Designing a minibinder against ribosomal protein bL21

The binder covers a patch of strands and adjoining loops on large ribosomal subunit protein bL21, where hydrophobic side chains lie among polar and charged ones. All structures and binding effects described here come from calculation rather than experiment.

Target sequence: MYAIIKTGGKQYRVTEGQMLKVEKLAQDVGQSVKFDDVLMVAAGDELHIGTPSVKDAAVTAEVVDQGRQAKIEIIKFKRRKHHMKRQGHRQDFTAVKITEIALGKAKKEVKTDGA

Starting binder: GGEEEEAELMEELEELEEMMIEHTKLIIRLRMSGKASKAEIENLMKILMELIKQAEEIEAMLQ

The predicted pose of the binder on its target:
């Protein structure tokens, strides 16, 4: 099960149990964060795309670290031609672990759907 | 080398993730604008599902 969330003006592909670094959040280490801006959820062979967000979908995560990237890690980027290595201006980040990807259910008779 | 193969697989996974995000954003934009037909949207959704399946295969190879 996959989801794409939008937080801090950026989009991330997530799955349950994944560690993810996002733009700094206010929550402390050990607190739960709920991401309501879910752009897409892929559940089995079902694909739910938002307009712009999937209604009643949410991704829950636990904050595992609040960190600062050094001003520029410099370093090894994926492709030398990529221009995106500016992210080092002492950007703060929050590391989270995805604990659950939840799909809300359209109201209809869904409550009787057995899993 | 296993380390080099794993690094290549992780790079491919990252590329697939970017493609999944971009296709999702495209589908959303087209649905909100109303300019794409239902068939075009369905085709883009099929492409997105294929990207997801490819990512799942790569993740399985990394385990």
């Amino acid at each position: 099960m996959y989801a794409i969330i939008k937080t801090g003006g950026k989009q991330y592909r997530v799955t349950e149990g994944q560690m993810l670094k996002v733009e700094k959040l206010a929550q402390d280490v050990g607190q739960s964060v709920k991401f309501d801006d879910v752009l897409m959820v892929a559940a089995g062979d079902e694909l739910h795309i938002g307009t712009p967000s999937v209604k009643d979908a949410a991704v829950t995560a636990e904050v595992v670290d609040q960190g600062r990237q050094a001003k520029i890690e410099i370093i090894k980027f994926k492709r030398r031609k990529h221009h995106m290595k500016r992210q080092g201006h002492r950007q703060d980040f929050t590391a989270v672990k995805i604990t659950e990807i939840a799909l809300g259910k359209a109201k209809k008779e869904v409550k009787t759907d057995g899993a | 080398g296993g380390e080099e193969e794993e690094a290549e697989l992780m790079e491919e996974l990252e590329e697939l993730e970017e493609m999944m995000i971009e296709h999702t954003k495209l589908i959303i934009r087209l649905r909100m604008s109303g300019k794409a037909s239902k068939a075009e949207i369905e085709n883009l959704m099929k492409i997105l599902m294929e990207l997801i399946k490819q990512a799942e295969e790569i993740e399985a190879m990394l385990q």

The binder has 63 residues and two helices. Helix 1 runs from target R13 across I4 and L39 to P52, while helix 2 lies along target L47, A42 and Y2. Each candidate mutates the current lead, initially the starting binder. Residues are the binder's unless marked as the target's.

1. What does E15S+T24M+E56M do? It is predicted to bind worse, in a different pose. T24 rests on target I4, L39 and M40, and E56 on target Y2, but neither methionine keeps a steady contact. The longer M24 may not fit where threonine does.

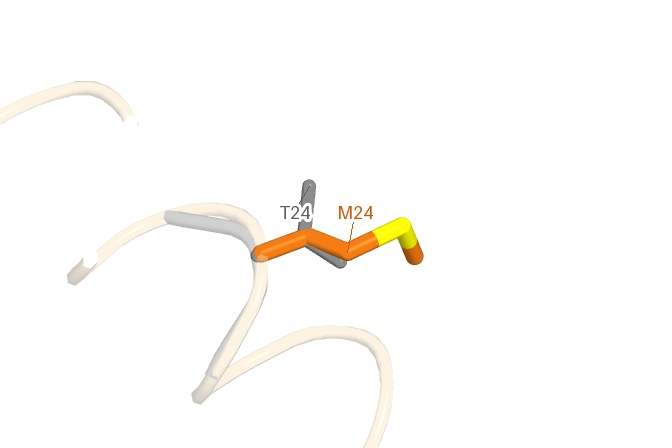
T24M with the binders overlaid and no target residue near enough to draw; close-ups show old side chains in gray, new ones in orange and target residues in blue. Throughout, dashed lines are the polar contacts of just the one model drawn; the text counts only contacts that most of the models share.

2. How does E14W+M45V fare? Predicted affinity is about the same. W14 stays off the interface, and the shorter V45 keeps target I49 but loses L47. New contacts from L48 and I52 may offset the losses.

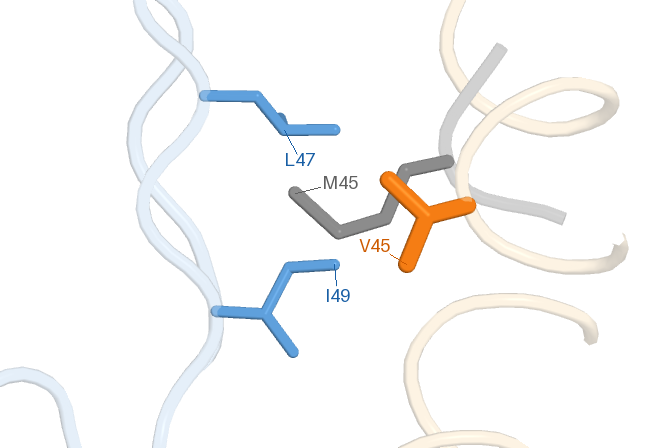
M45V beside target L47 and I49.

3. What comes of E17F+M20P+I28L+R31H? It is predicted to bind worse and has no reliable pose. Phenylalanine cannot reproduce E17's salt bridge to target R13, and proline may disrupt helix 1, though neither cause is isolated.

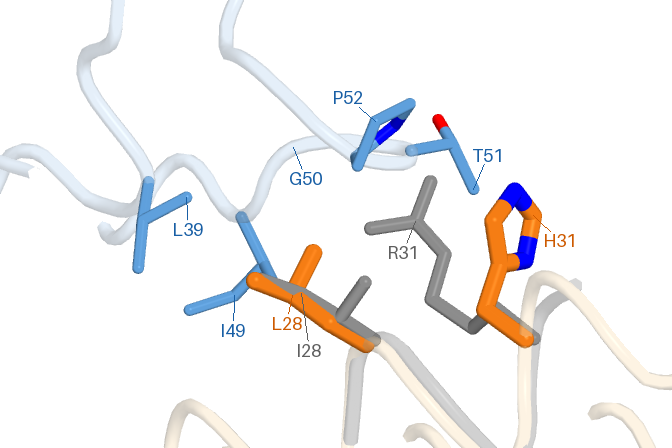
I28L and R31H overlaid near target L39, I49, T51 and P52.

4. Does G2S+M45R+E50D matter? The modelled interaction hardly changes. R45 gives up methionine's contact with target I49 and hydrogen-bonds to the backbone of target L47, apparently an even trade. Positions 2 and 50 make no lasting contact.

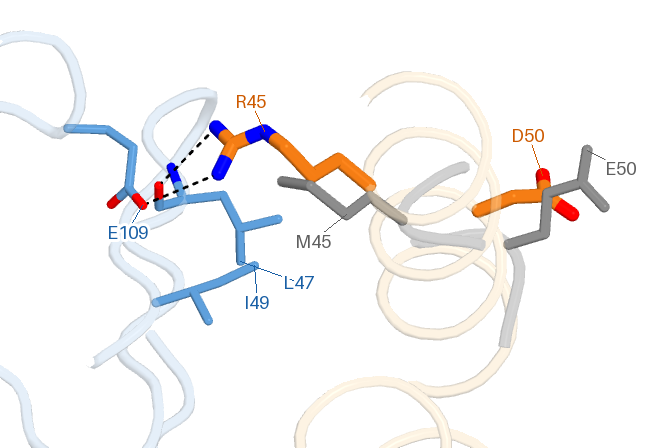
M45R and E50D with target L47, I49 and E109.

5. What about E15R+E17D+E56K? It is predicted to bind better and becomes the current lead. The shorter D17 keeps the salt bridge to target R13, while R15 stays off the interface. K56 still lies against target Y2 and adds a backbone hydrogen bond to it, and A55 now touches that tyrosine. A closer fit there may explain the gain.

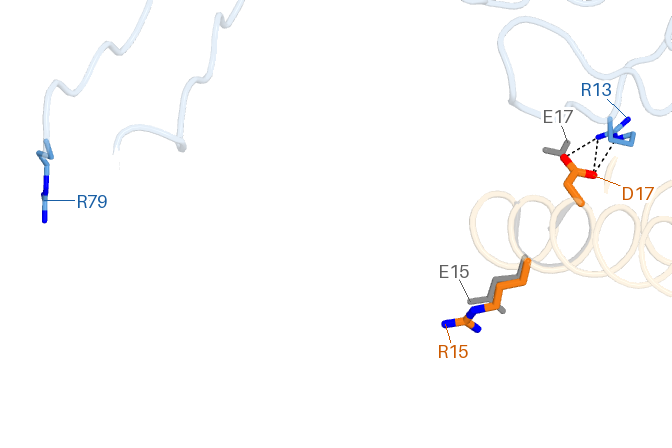
E17D and E15R with target R13 and R79.

6. How does G1S+I52V+K53R+E59D compare? The modelled interaction gets stronger, and these mutations are carried forward. V52 keeps target Y2 and A42 but releases M40. D59 no longer lies against target Y2, yet retains the hydrogen bond to it and the salt bridge to target R13. Shorter side chains may seat helix 2 better, although the contacts show no clear gain.

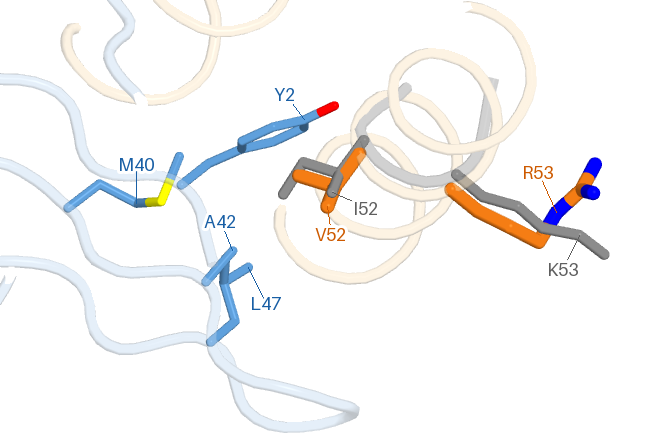
I52V and K53R near target Y2, M40, A42 and L47.

7. What happens with I21F+M32F+L48F? Predicted affinity is far lower. F21 and F48 each reach more target residues, but F32 loses target T51 and P52, and the hydrogen bonds from K25 to target Q11 and A55 to target Y2 disappear. The rings may be too bulky for the surrounding fit.

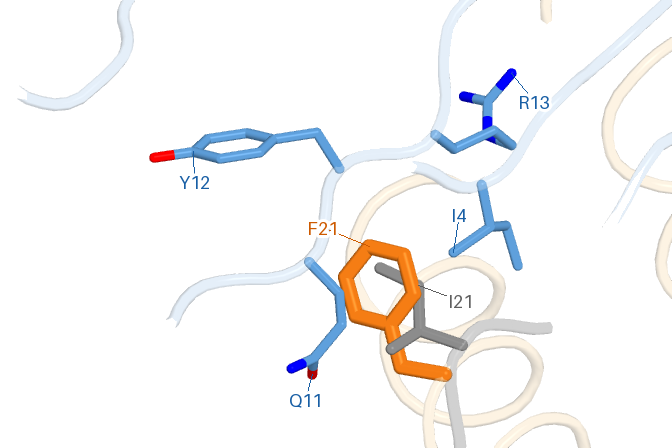
I21F against target I4, Q11, Y12 and R13.

8. Where does I21T+V52A land? Far below the current lead in predicted binding, with a shifted pose. T21 only grazes target I4 and Q11, A52 only grazes target Y2 and A42, and K25 loses target Q11. The smaller side chains probably leave both hydrophobic sites underfilled.

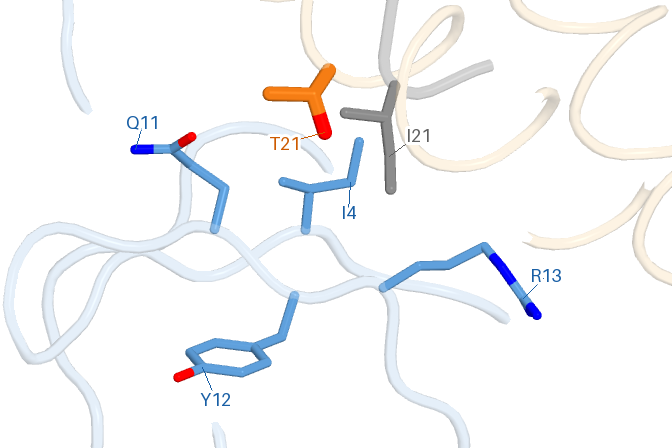
I21T with target I4, Q11, Y12 and R13.

9. What follows from A7E+D17E+V52I+D59E? The modelled interaction gets weaker. Both salt bridges to target R13 survive, but I52 lacks valine's contact with target A42, and A55 and K56 lose their backbone hydrogen bonds to target Y2. The longer side chains may keep helix 2 from settling as closely.

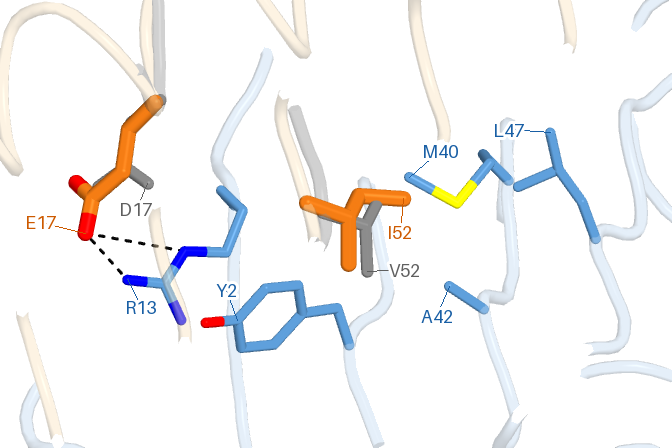
V52I and D17E with target Y2, R13 and A42.

10. How does K25Q+R31M+M45R+E57R do? Predicted affinity is higher, making this the current lead. Q25 preserves the hydrogen bond to target Q11. M31 exchanges arginine's bond to the backbone of target I49 for packing against target I49 and T51, which suits a nonpolar side chain. R45 bonds to the backbone of target L47, but it brings no clear gain in candidate 4, so the other mutations probably matter.

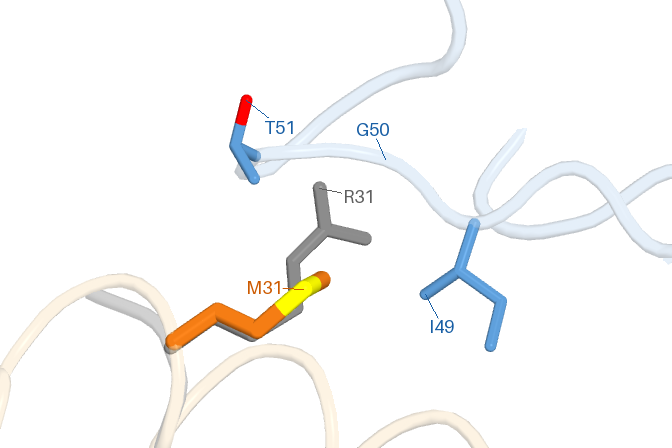
R31M beside target I49, G50 and T51.

11. What does L13R+I28F+R45Q+V52R bring? It is predicted to bind far worse, and adopts another pose in which no mutated residue holds a steady contact. I28's packing on target L39, I49 and P52 is gone, as is V52's on target Y2 and A42. A ring and a long, charged side chain plausibly overfill these sites.

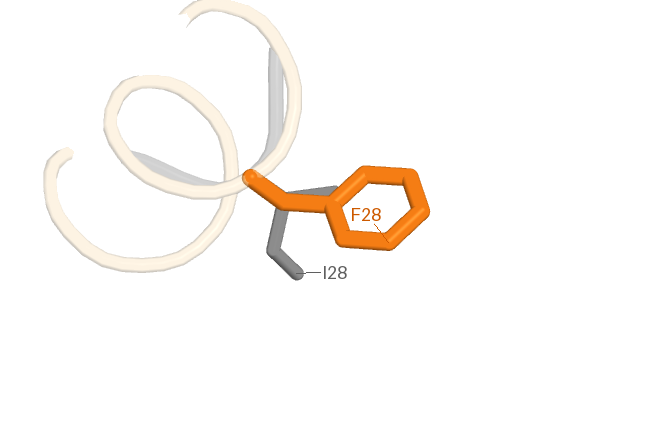
I28F with the binders overlaid and no target residue near enough to draw.

12. What is the effect of E3P+E11R? The candidate scores above the current lead in predicted binding and replaces it. Both positions are in helix 1 and have no steady target contact before or after, so the contacts do not explain the gain.

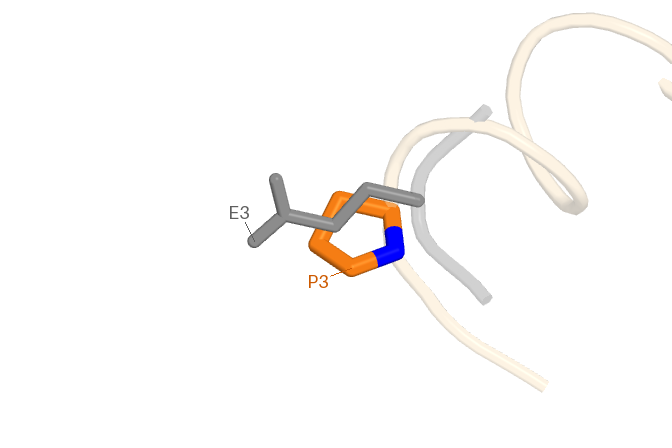
E3P, with no target residue within drawing range.

13. How does M20W+Q25F+L48W+A55R turn out? Predicted affinity is much lower, and no pose can be trusted. In the current lead, M20 touches target R13, Q25 bonds to target Q11, L48 rests on target M40, L47 and I49, and A55 sits against target Y2. Every replacement is larger, suggesting crowding.

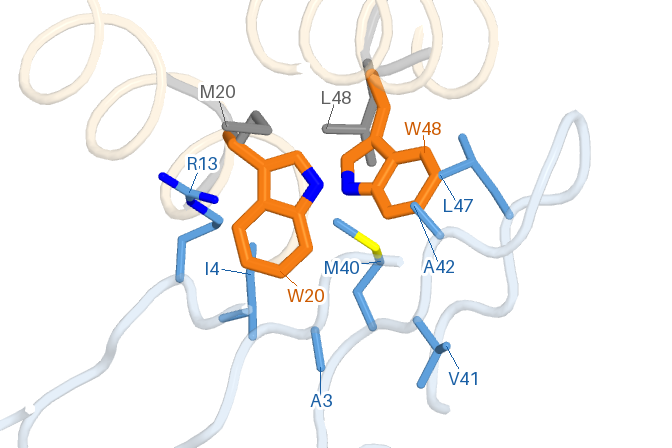
L48W and M20W overlaid near target I4, R13, M40 and L47.

14. What about R45H+M49L+K56R+D59N? It is predicted to bind worse. R56 gains a salt bridge to target D45 but loses the backbone bond to target Y2. H45 drops the bond to target L47, and L49 loses target E46. Neutral N59 forfeits both the salt bridge to target R13 and the bond to target Y2, so the new ion pair seems insufficient compensation.

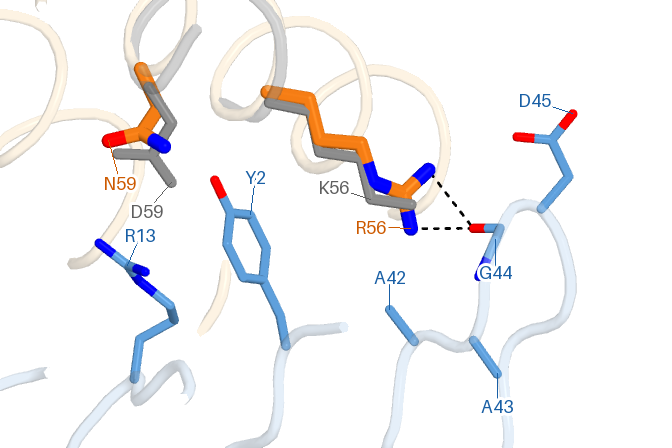
K56R and D59N with target Y2, R13, G44 and D45.

15. Does E12R+K38P make a difference? Predicted affinity stays about level. Neither position steadily touches the target, and R45's loss of contact with target I49 has little apparent cost.

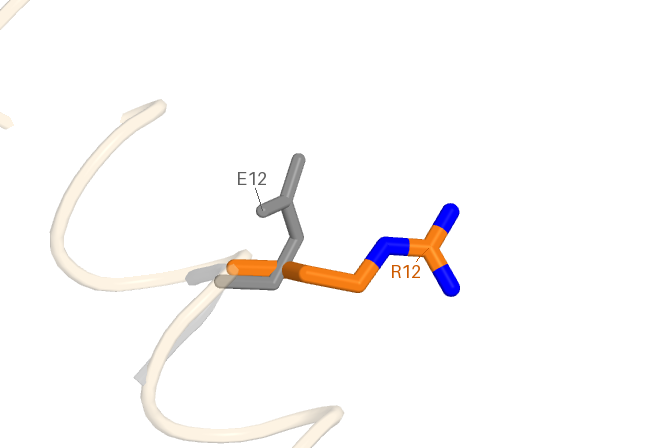
E12R, with no target residue close enough to show.

16. What does E8A+L51I do? It is predicted to bind far worse, with no dependable pose. Neither E8 nor L51 has a steady target contact, so the interface offers no explanation. An effect on the binder's own fold is possible.

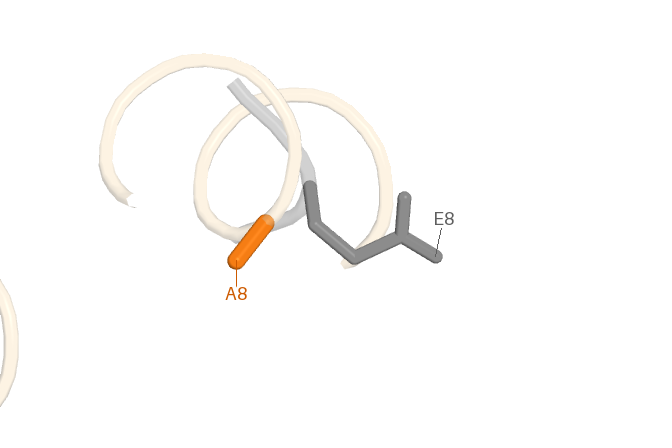
E8A in an overlay, with no target residue within drawing range.

17. How does M20K+I28A+M49F compare? The modelled interaction gets much weaker, and the pose is uncertain. Lysine would put positive charge beside target R13, alanine would leave a gap at target L39, I49 and P52, and phenylalanine might crowd target D45, E46 and L47. Any of these could contribute.

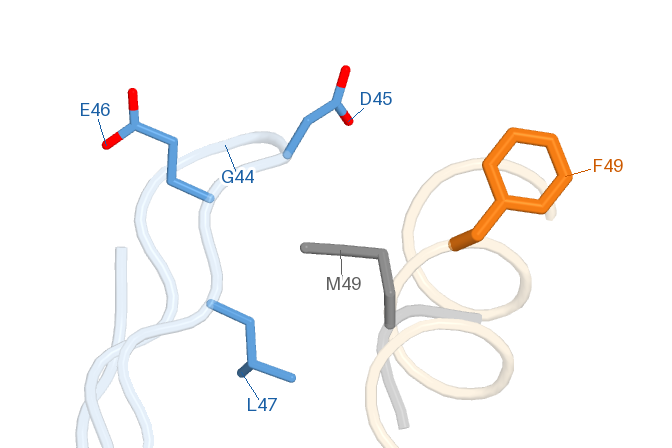
M49F near target G44, D45, E46 and L47.

18. What comes of D17E+Q25R+K56M? Predicted affinity is lower. E17 keeps the salt bridge to target R13, but R25 touches target Q11 without a hydrogen bond. M56 holds target Y2 yet lacks lysine's amine to bond with the backbone of target G44. These lost bonds are a likely cost.

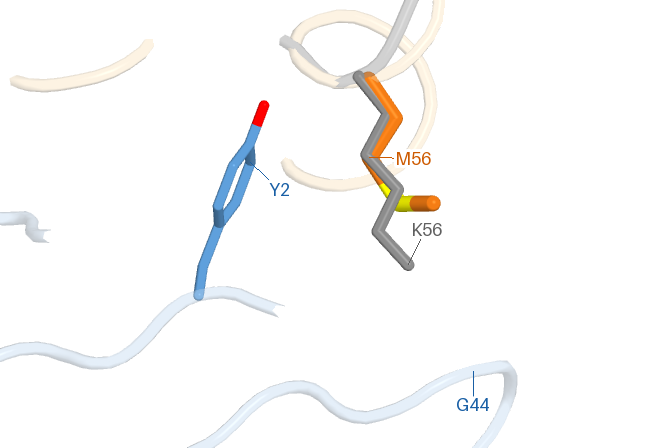
K56M beside target Y2 and G44.

19. What happens with L13Q+I28L+M32F+L48I? It scores below the current lead in predicted binding. L28 keeps isoleucine's partners and adds target G50. However, F32 again loses target T51 and P52, and I48 keeps target L47 but loses M40 and I49. Shape appears to matter even among hydrophobic side chains.

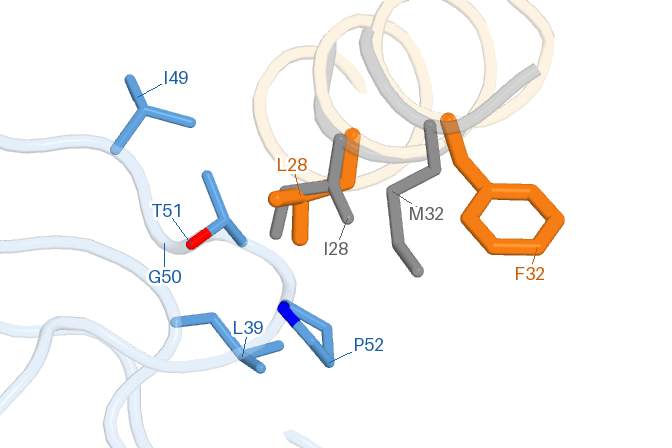
I28L and M32F with target L39, I49, G50, T51 and P52.

The best design overall is candidate 12, which accumulates the mutations of candidates 5, 6, 10 and 12. It is predicted to bind far better than the starting binder, with a confidently modelled interface.

Final binder: SGPEEEAELMRELERLDEMMIEHTQLIIRLMMSGKASKAEIENLRKILMELVRQAKRIDAMLQ

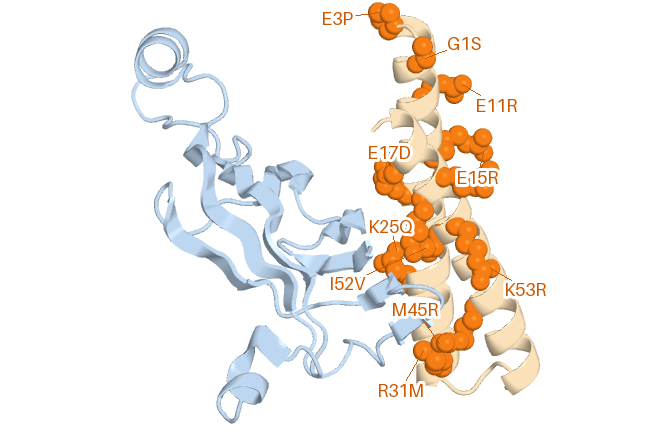
The whole final complex, with the target pale blue, the binder pale orange and side chains that differ from the start as orange spheres.

The predictions favor a center of modestly sized, mostly hydrophobic side chains, although grouped mutations leave individual contributions uncertain. On helix 1, I21 and T24 cover target I4, while I27, I28, M31 and M32 cover the patch formed by target L39, I49, T51 and P52. On helix 2, L48 and M49 cover target L47, and V52 fits against target Y2 and A42.

Around that center, the predictions favor short acids, D17 and D59, at target R13, with M20 alongside, and a hydrogen-bonding Q25 at target Q11. A small A55 and K56 sit against target Y2, and K56 and R45 reach the backbone of target G44 and L47 respectively. R53 pairs with target D45 in the final model.

The predictions disfavor candidates with aromatic rings at 20, 21, 28, 32, 48 or 49, very small side chains at 21, 28 or 52, arginine at 52, or a neutral residue at 59. Positions away from the interface also need care, since mutating them can move predicted affinity either way.